Biochemist: The target is the bacterial hydrogenase maturation factor HypA: MHEGSIAQNLLAIALEKAKEYKANTITLIRIKVGEFAGVNQAALEFAFDNFSQGTIAEKASLKIISSPLLGKCRKCDEVFKIKKDNFKCSKCYSLEIDIISGEDLYIEDIEIE

The starting design is a 66-residue minibinder: NVENVIDENGRPVRRLNLKQPLSEAAQLFRRAKRDTLQFLIDLAARERDGELQERILDAMRAVAAL

A model of the two together, with the target as the first chain:
């Protein structure tokens, strides 16, 4: 399961870092997920809740920040959200664009006590 | 990389700024997907044949859905 693997890796990293800083508990884990990832939030939260039982993260809030697919137009410098069905600049309709975000899948930060 | 903050419940906590990928394999796949989309966008931008350009855009939509 895609979300199961994400949850396992997420927990492993969070626990390792929390122990490095001698934390008693992890209260929040914040992750950034690109629109490309197709991550089902409910499934990820369910998997995380299951894996975190009996750990110092068992009561942590999992906060998922969605990262949109962004492009930057080479012609007019407009930064715009690239839609699944439309890859043209939102302002000048050029296809001369750079993809500048949307592939993220990482832990932003954690909060510990 | 560590800061003292007040959480949403008003409790003091330490925030560890990690900015760390969740896995190398998943990161490599996502980078490959991004690079493929960038290649296809550049190809579509240079294509003058409208029918071929639309086929490239269709391929982009398929890659974006992965």
């Amino acid at each position: 399961m895609h979300e199961g693997s994400i949850a396992q890796n997420l927990l492993a990293i969070a626990l390792e870092k929390a122990k490095e800083y001698k934390a008693n508990t992890i209260t929040l884990i914040r992750i950034k997920v690109g629109e490309f990832a197709g991550v089902n939030q409910a499934a990820l939260e369910f998997a995380f809740d299951n894996f975190s039982q009996g750990t110092i993260a068992e009561k942590a809030s999992l906060k998922i920040i969605s990262s949109p697919l962004l492009g930057k137009c080479r012609k007019c410098d407009e930064v715009f959200k690239i839609k699944k069905d439309n890859f043209k600049c939102s302002k000048c309709y050029s296809l001369e664009i750079d993809i500048i975000s949307g592939e993220d899948l990482y832990i932003e930060d954690i909060e510990i006590e | 990389n560590v800061e003292n903050v007040i959480d949403e419940n008003g409790r003091p906590v330490r925030r560890l700024n990690l900015k760390q990928p969740l896995s190398e394999a998943a990161q490599l796949f996502r980078r490959a997907k991004r690079d493929t989309l960038q290649f296809l966008i550049d190809l579509a931008a240079r294509e003058r044949d409208g029918e071929l350009q639309e086929r490239i855009l269709d391929a982009m939509r398929a890659v974006a859905a992965l």

How does it sit?

Structural biologist: Every structure and outcome here is computed, not measured in an assay. Binder residues R14 to L22 pair backbones with the target strand spanning L105 to I112. The binder's first helix lies across target F36, I97, I99 and E103, and its second reaches target F87 and L95.

Biochemist: Binder loop residue L22 rests against target L10, L105 and I107. In the first helix, Q38 hydrogen-bonds to the backbone of target I97 and I99, and I41 packs against both. Do L22N, Q38W and I41Y together gain affinity?

Structural biologist: No, predicted affinity falls sharply, so the start remains the parent sequence. No reliable pose emerges, leaving no contacts to show which edit is responsible.

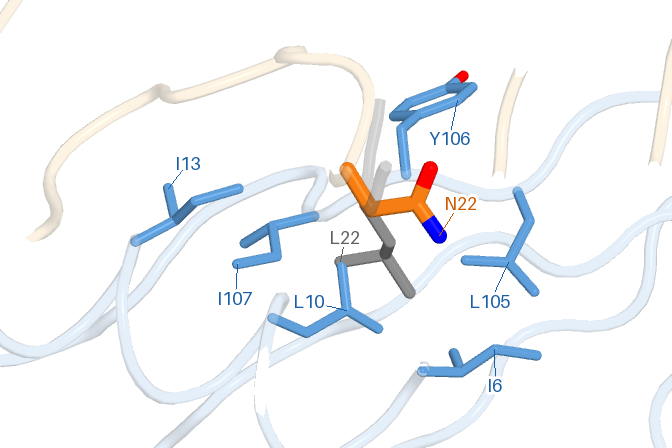
L22N near target L10, L105 and I107, with the old side chain gray, the new orange and target residues blue. The close-ups each come from a single predicted structure, whose polar contacts are dashed; some don't hold up in repeat predictions, and the text doesn't count them.

Biochemist: Binder strand residues R15 and K19 form salt bridges with target E111 and E108, while first-helix R30 touches target A37, E103 and L105. The R15N, K19E, R30W variant binds about like the parent sequence: true or false?

Structural biologist: False; it is predicted to bind better and becomes the parent sequence. N15 hydrogen-bonds to target D109, E19 keeps the backbone pairing, and W30 meets target L69, G102 and D104. Burying the ring may help, but no edit is isolated.

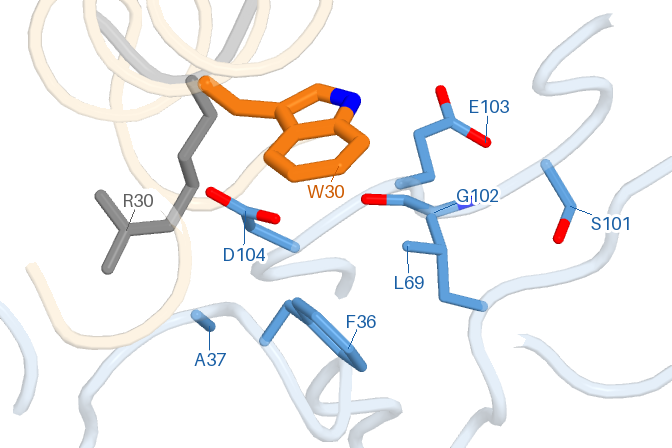
R30W beside target L69, G102 and D104.

Biochemist: Binder Q20 pairs backbones with target I107. What is the net effect of Q20E?

Structural biologist: Essentially none is predicted, so it is not kept. Glutamate touches target I13 and retains the pairing, which probably matters more than charge here.

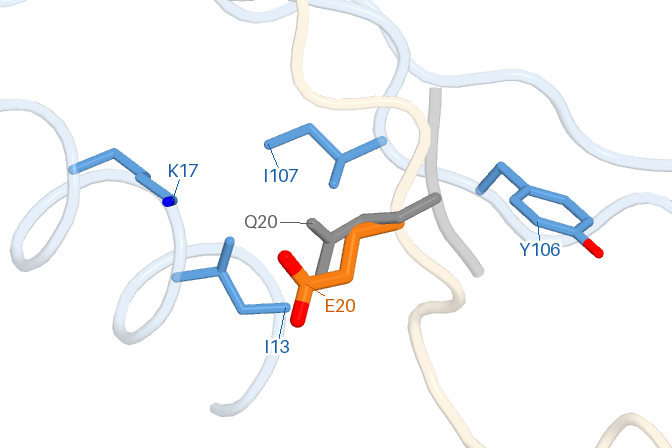
Q20E near target I13 and I107.

Biochemist: Binder strand residue L16 lies against target K17, Y21, I110 and I112. What consequence does L16W have?

Structural biologist: Modelled binding hardly changes, and leucine stays. Tryptophan keeps all those partners except I112, so extra bulk seems to offer nothing.

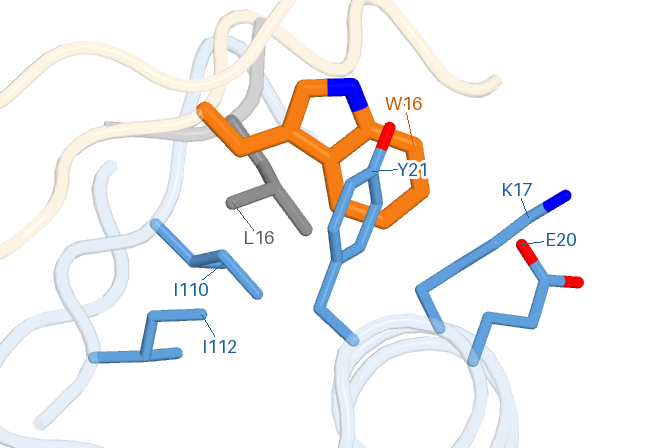
L16W beside target K17, Y21 and I110.

Biochemist: Binder strand residue V5 grazes target E111, W30 meets target L69, G102 and D104, and second-helix R61 hydrogen-bonds to target D85. Do V5H, W30Q and R61Q raise affinity?

Structural biologist: No, predicted affinity is similar, and none is kept. H5 gains a hydrogen bond to target E111, Q61 loses its own, and Q30 shifts to target A37 and E103. These changes may cancel.

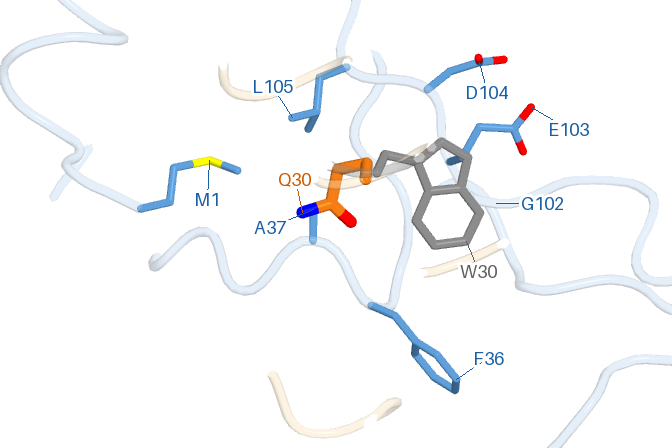
W30Q near target A37, G102 and E103.

Biochemist: Binder first-helix R34 contacts target I99, and terminal L66 skims target G38. Is it true that R34L with L66S binds about equally?

Structural biologist: True in the prediction, and the parent sequence stands. L34 only brushes target L69 and I99, and S66 stays peripheral, suggesting neither position contributes much.

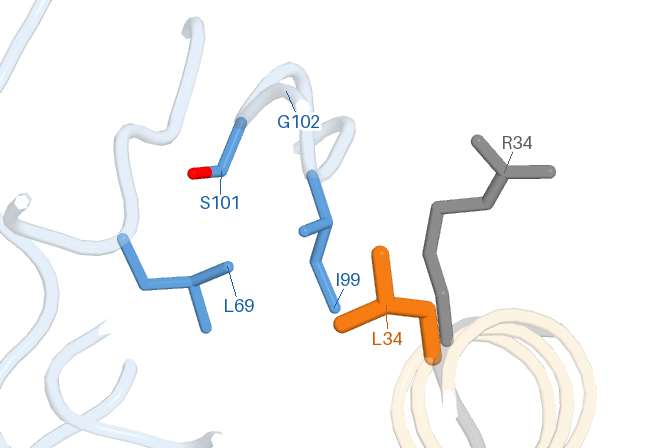
R34L near target L69 and I99.

Biochemist: Binder loop residue E8 forms a salt bridge with target K63. In the first helix, Q27 grazes target E103 and K33 hydrogen-bonds to target F36's backbone. What is the net effect of E8Y, Q27R and K33W?

Structural biologist: A net loss in predicted binding, so they are dropped. Y8 finds no lasting partner, R27 remains marginal, and W33 leans on target F36 and L69. The lost polar interactions may outweigh that packing.

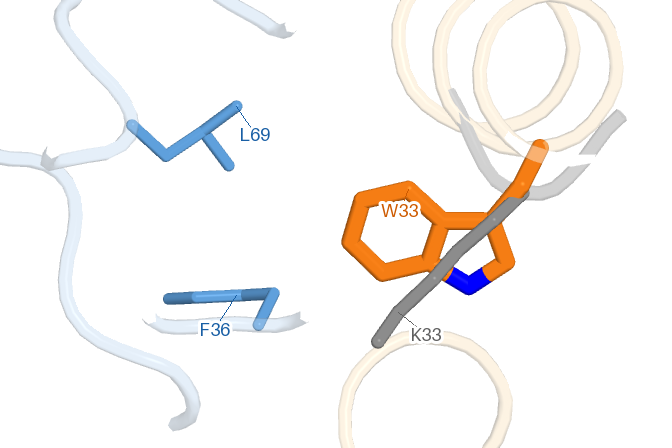
K33W beside target F36 and L69.

Biochemist: In the binder's strands, V13 touches target E111, and E19 pairs with target I107 and E108. What follows from V13L with E19N?

Structural biologist: Computed binding is about unchanged, and neither is kept. L13 reaches target E113 instead, while N19 preserves the backbone pairing, which apparently tolerates different side chains.

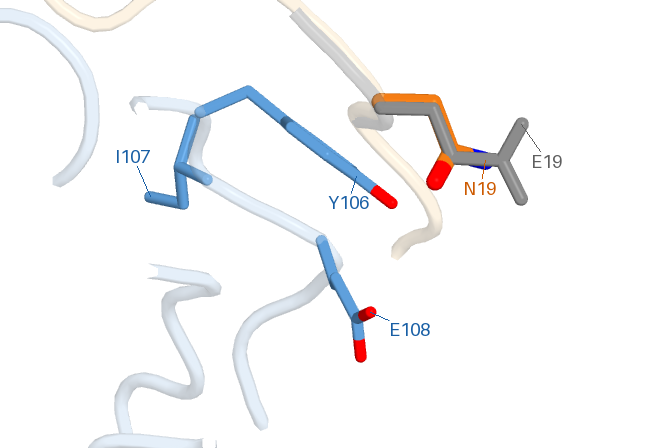
E19N alongside target Y106, I107 and E108.

Biochemist: Binder loop residue L18 contacts target K17 and I107, L22 contacts target L10 and L105 to I107, and first-helix A26 brushes target L105. Do L18V, L22M and A26G improve affinity?

Structural biologist: No, expected affinity is similar, so the parent sequence stays. V18 adds target D109 and I110, and M22 adds target I6 and I31. Glycine's flexibility, or binder N15's lost hydrogen bond, might offset that packing.

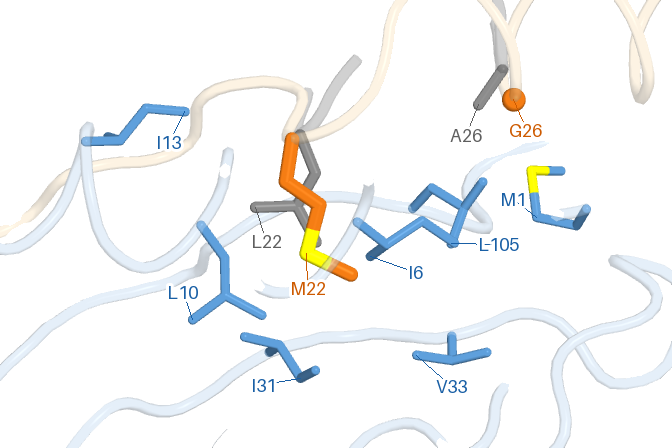
L22M and A26G near target I6, I31 and L105.

Biochemist: Binder I41 now rests on target F87, L95 and I97. I41Y alone leaves binding about equal: true or false?

Structural biologist: False; predicted binding improves, and Y41 joins the parent sequence. It also reaches target I82 and I99 and hydrogen-bonds to target F87's backbone. A ring with a polar tip appears to suit this hydrophobic patch, so the first variant's loss probably involves L22N or Q38W.

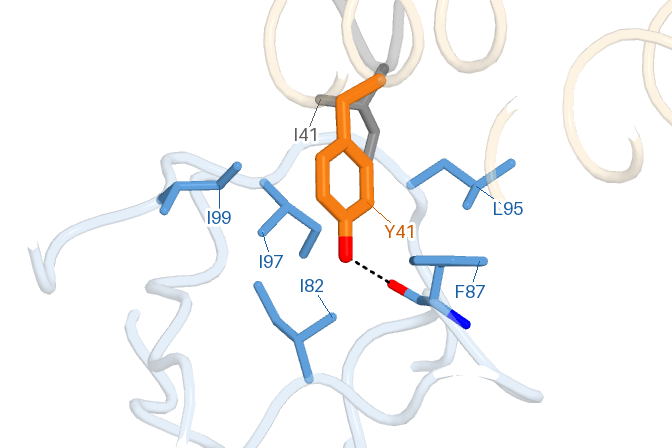
I41Y among target I82, F87, L95, I97 and I99.

Biochemist: Binder strand residue R14 hydrogen-bonds to target Y21's backbone, and Q38 to that of target I97 and I99. Second-helix A64 touches target F36, K84 and F87. What is the net effect of R14Y, Q38F and A64L?

Structural biologist: A large predicted loss, so none is kept. L64 retains its partners, but both new rings give up those hydrogen bonds, a plausible cause.

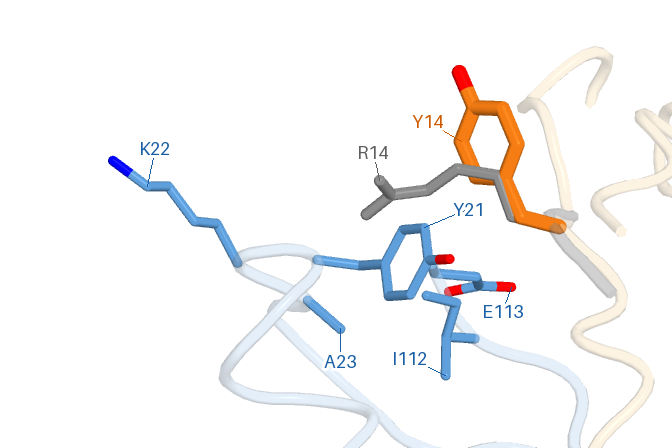
R14Y near target Y21 and I112.

Biochemist: Binder L22 nestles among target I6, L10, I31 and L105 to I107, while W30 covers target F36, L69 and G102 to D104. What consequence do L22I and W30L have?

Structural biologist: Predicted binding strengthens, and both enter the parent sequence. I22 adds target N9, L30 contacts target M1, F36, A37 and E103, and binder Q27 gains a hydrogen bond to target E103's backbone. The helix may seat better, though either edit could be responsible.

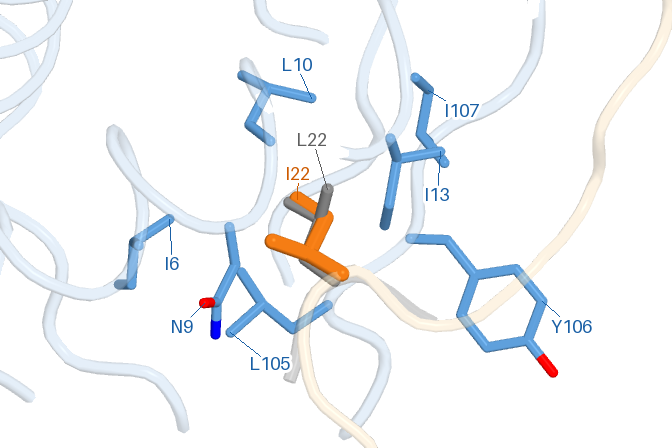
L22I among target I6, N9, L10 and L105.

Biochemist: Binder Q20 pairs with target I107, Q38 bonds to target I97 and I99, and second-helix M60 touches target F87. Do Q20W, Q38Y and M60V gain affinity?

Structural biologist: No, modelled affinity drops steeply, and they are discarded. W20 adds target I13 and V60 keeps its partner, but Y38 loses the bond to target I97. That again suggests glutamine matters, without isolating it.

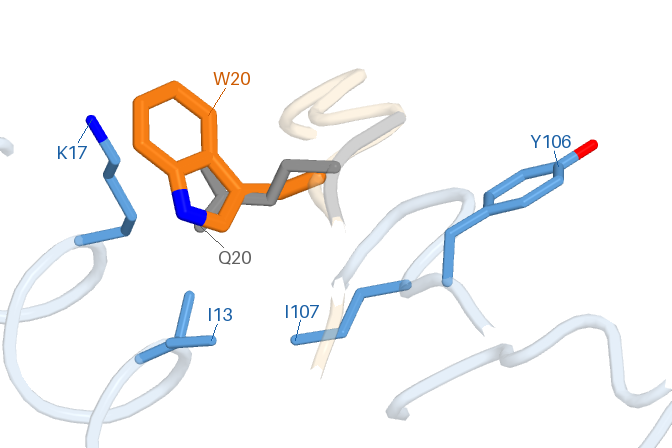
Q20W near target I13 and I107.

Biochemist: Binder L16 and L18 pack against target K17 and pair with target I110 and E108, respectively; M60 touches target F87. Is it true that L16M, L18G and M60Y leave binding about equal?

Structural biologist: False; predicted binding is far worse, and the parent sequence stands. Y60 keeps its contact, but G18 nearly disengages, M16 pairs with target E108 instead, and binder R14 loses its hold. The strand seems to slip register, perhaps for want of an anchoring side chain at 18.

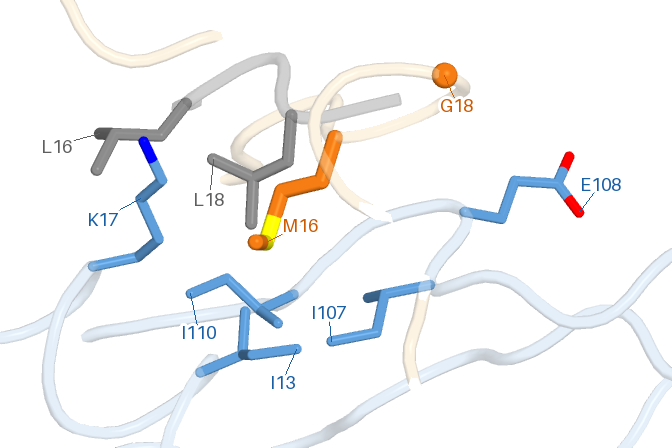
L16M and L18G near target K17, E108 and I110, with the old binder laid onto the new pose.

Biochemist: In the binder's first helix, F29 has no stable partner, and A45 touches target L95 and E96. What is the net effect of F29Y with A45V?

Structural biologist: A large loss in computed binding, so neither is kept. Y29 stays unengaged, V45 touches only target L95, and binder Y41 loses its hydrogen bond and some packing. Branched valine may push this end of the helix away.

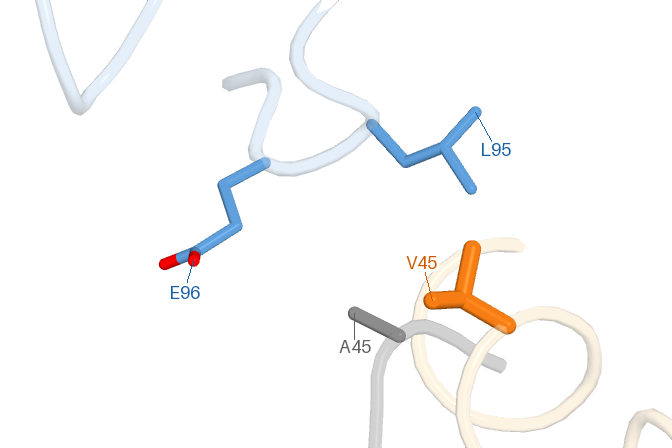
A45V beside target L95 and E96.

Biochemist: Binder E19 pairs with target I107 and like-charged E108, first-helix R31 grazes target Y106, and Y41 fills the patch around target F87. What follows from E19Y, R31F and Y41E?

Structural biologist: Predicted binding becomes much weaker, and all are dropped. Y19 keeps the pairing, F31 makes no lasting contact, and E41 retains only target L95 and I97. Putting a charge in that hydrophobic patch is probably costly.

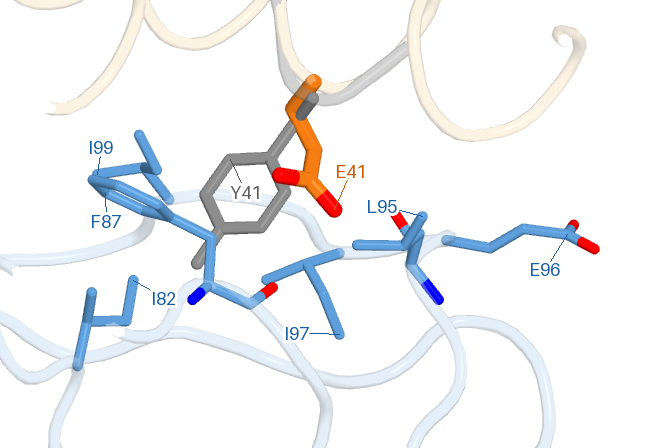
Y41E among target F87, L95 and I97.

Biochemist: Binder N15 hydrogen-bonds to target D109. Is N15R a gain-of-affinity substitution?

Structural biologist: No, predicted affinity is about unchanged, so asparagine stays. Arginine trades that bond for a salt bridge with target E111 while approaching the positive target R30, possibly an even exchange.

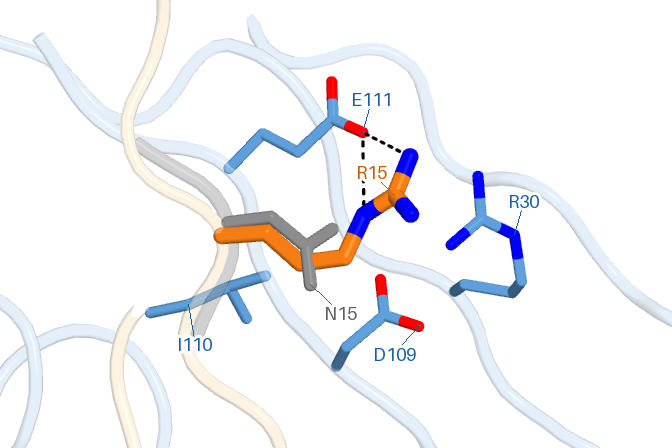
N15R near target R30, D109 and E111.

Biochemist: Binder R14 bonds to target Y21, R34 touches target F36 and E103, and Y41 occupies the patch around target F87. R14Y, R34A and Y41P leave binding about equal: true or false?

Structural biologist: False; the variant is predicted to bind far worse and is dropped. A34 keeps its partners, but Y14 loses the bond to target Y21, and P41 touches only target L95. Proline may also distort the helix.

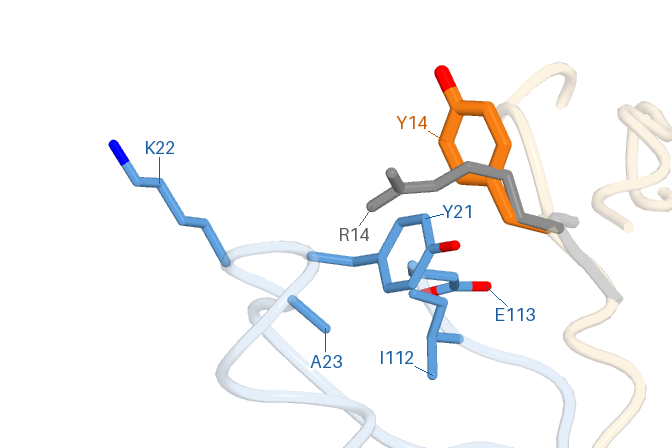
R14Y beside target Y21, K22 and I112.

Biochemist: Which design is best overall?

Structural biologist: The one carrying R15N, K19E, L22I, R30L and I41Y, with a confidently modelled interface and far better predicted binding than the start: NVENVIDENGRPVRNLNLEQPISEAAQLFLRAKRDTLQFLYDLAARERDGELQERILDAMRAVAAL

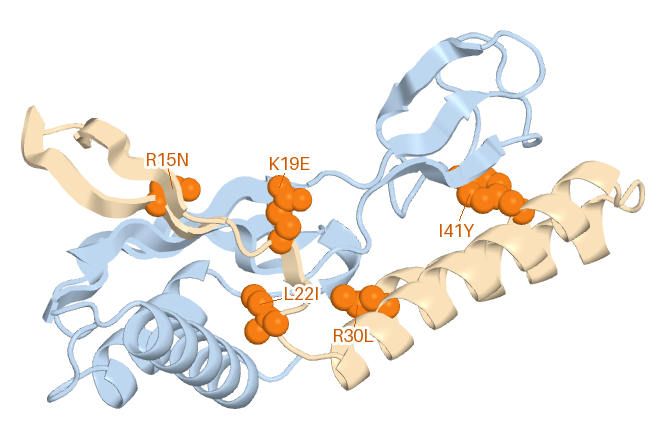
The final complex, target pale blue and binder pale orange, with side chains that differ from the start as orange spheres.

Biochemist: What does this target want from a binder?

Structural biologist: The predictions favor backbone pairing along target L105 to I112, supported by binder R14 and hydrophobic side chains at 16, 18 and 22. Binder positions 15, 19 and 20 tolerate changes in charge. On the first helix, they favor leucine at 30 alongside I22, backbone-bonding K33 and Q38, small alanine at 45, and tyrosine at 41, the only gain traced to a single edit.

They disfavor aromatics at binder positions 14, 33 and 38, glycine at 18, asparagine at 22, glutamate or proline at 41, and valine at 45. Each of those warnings is an inference from edits made in combination.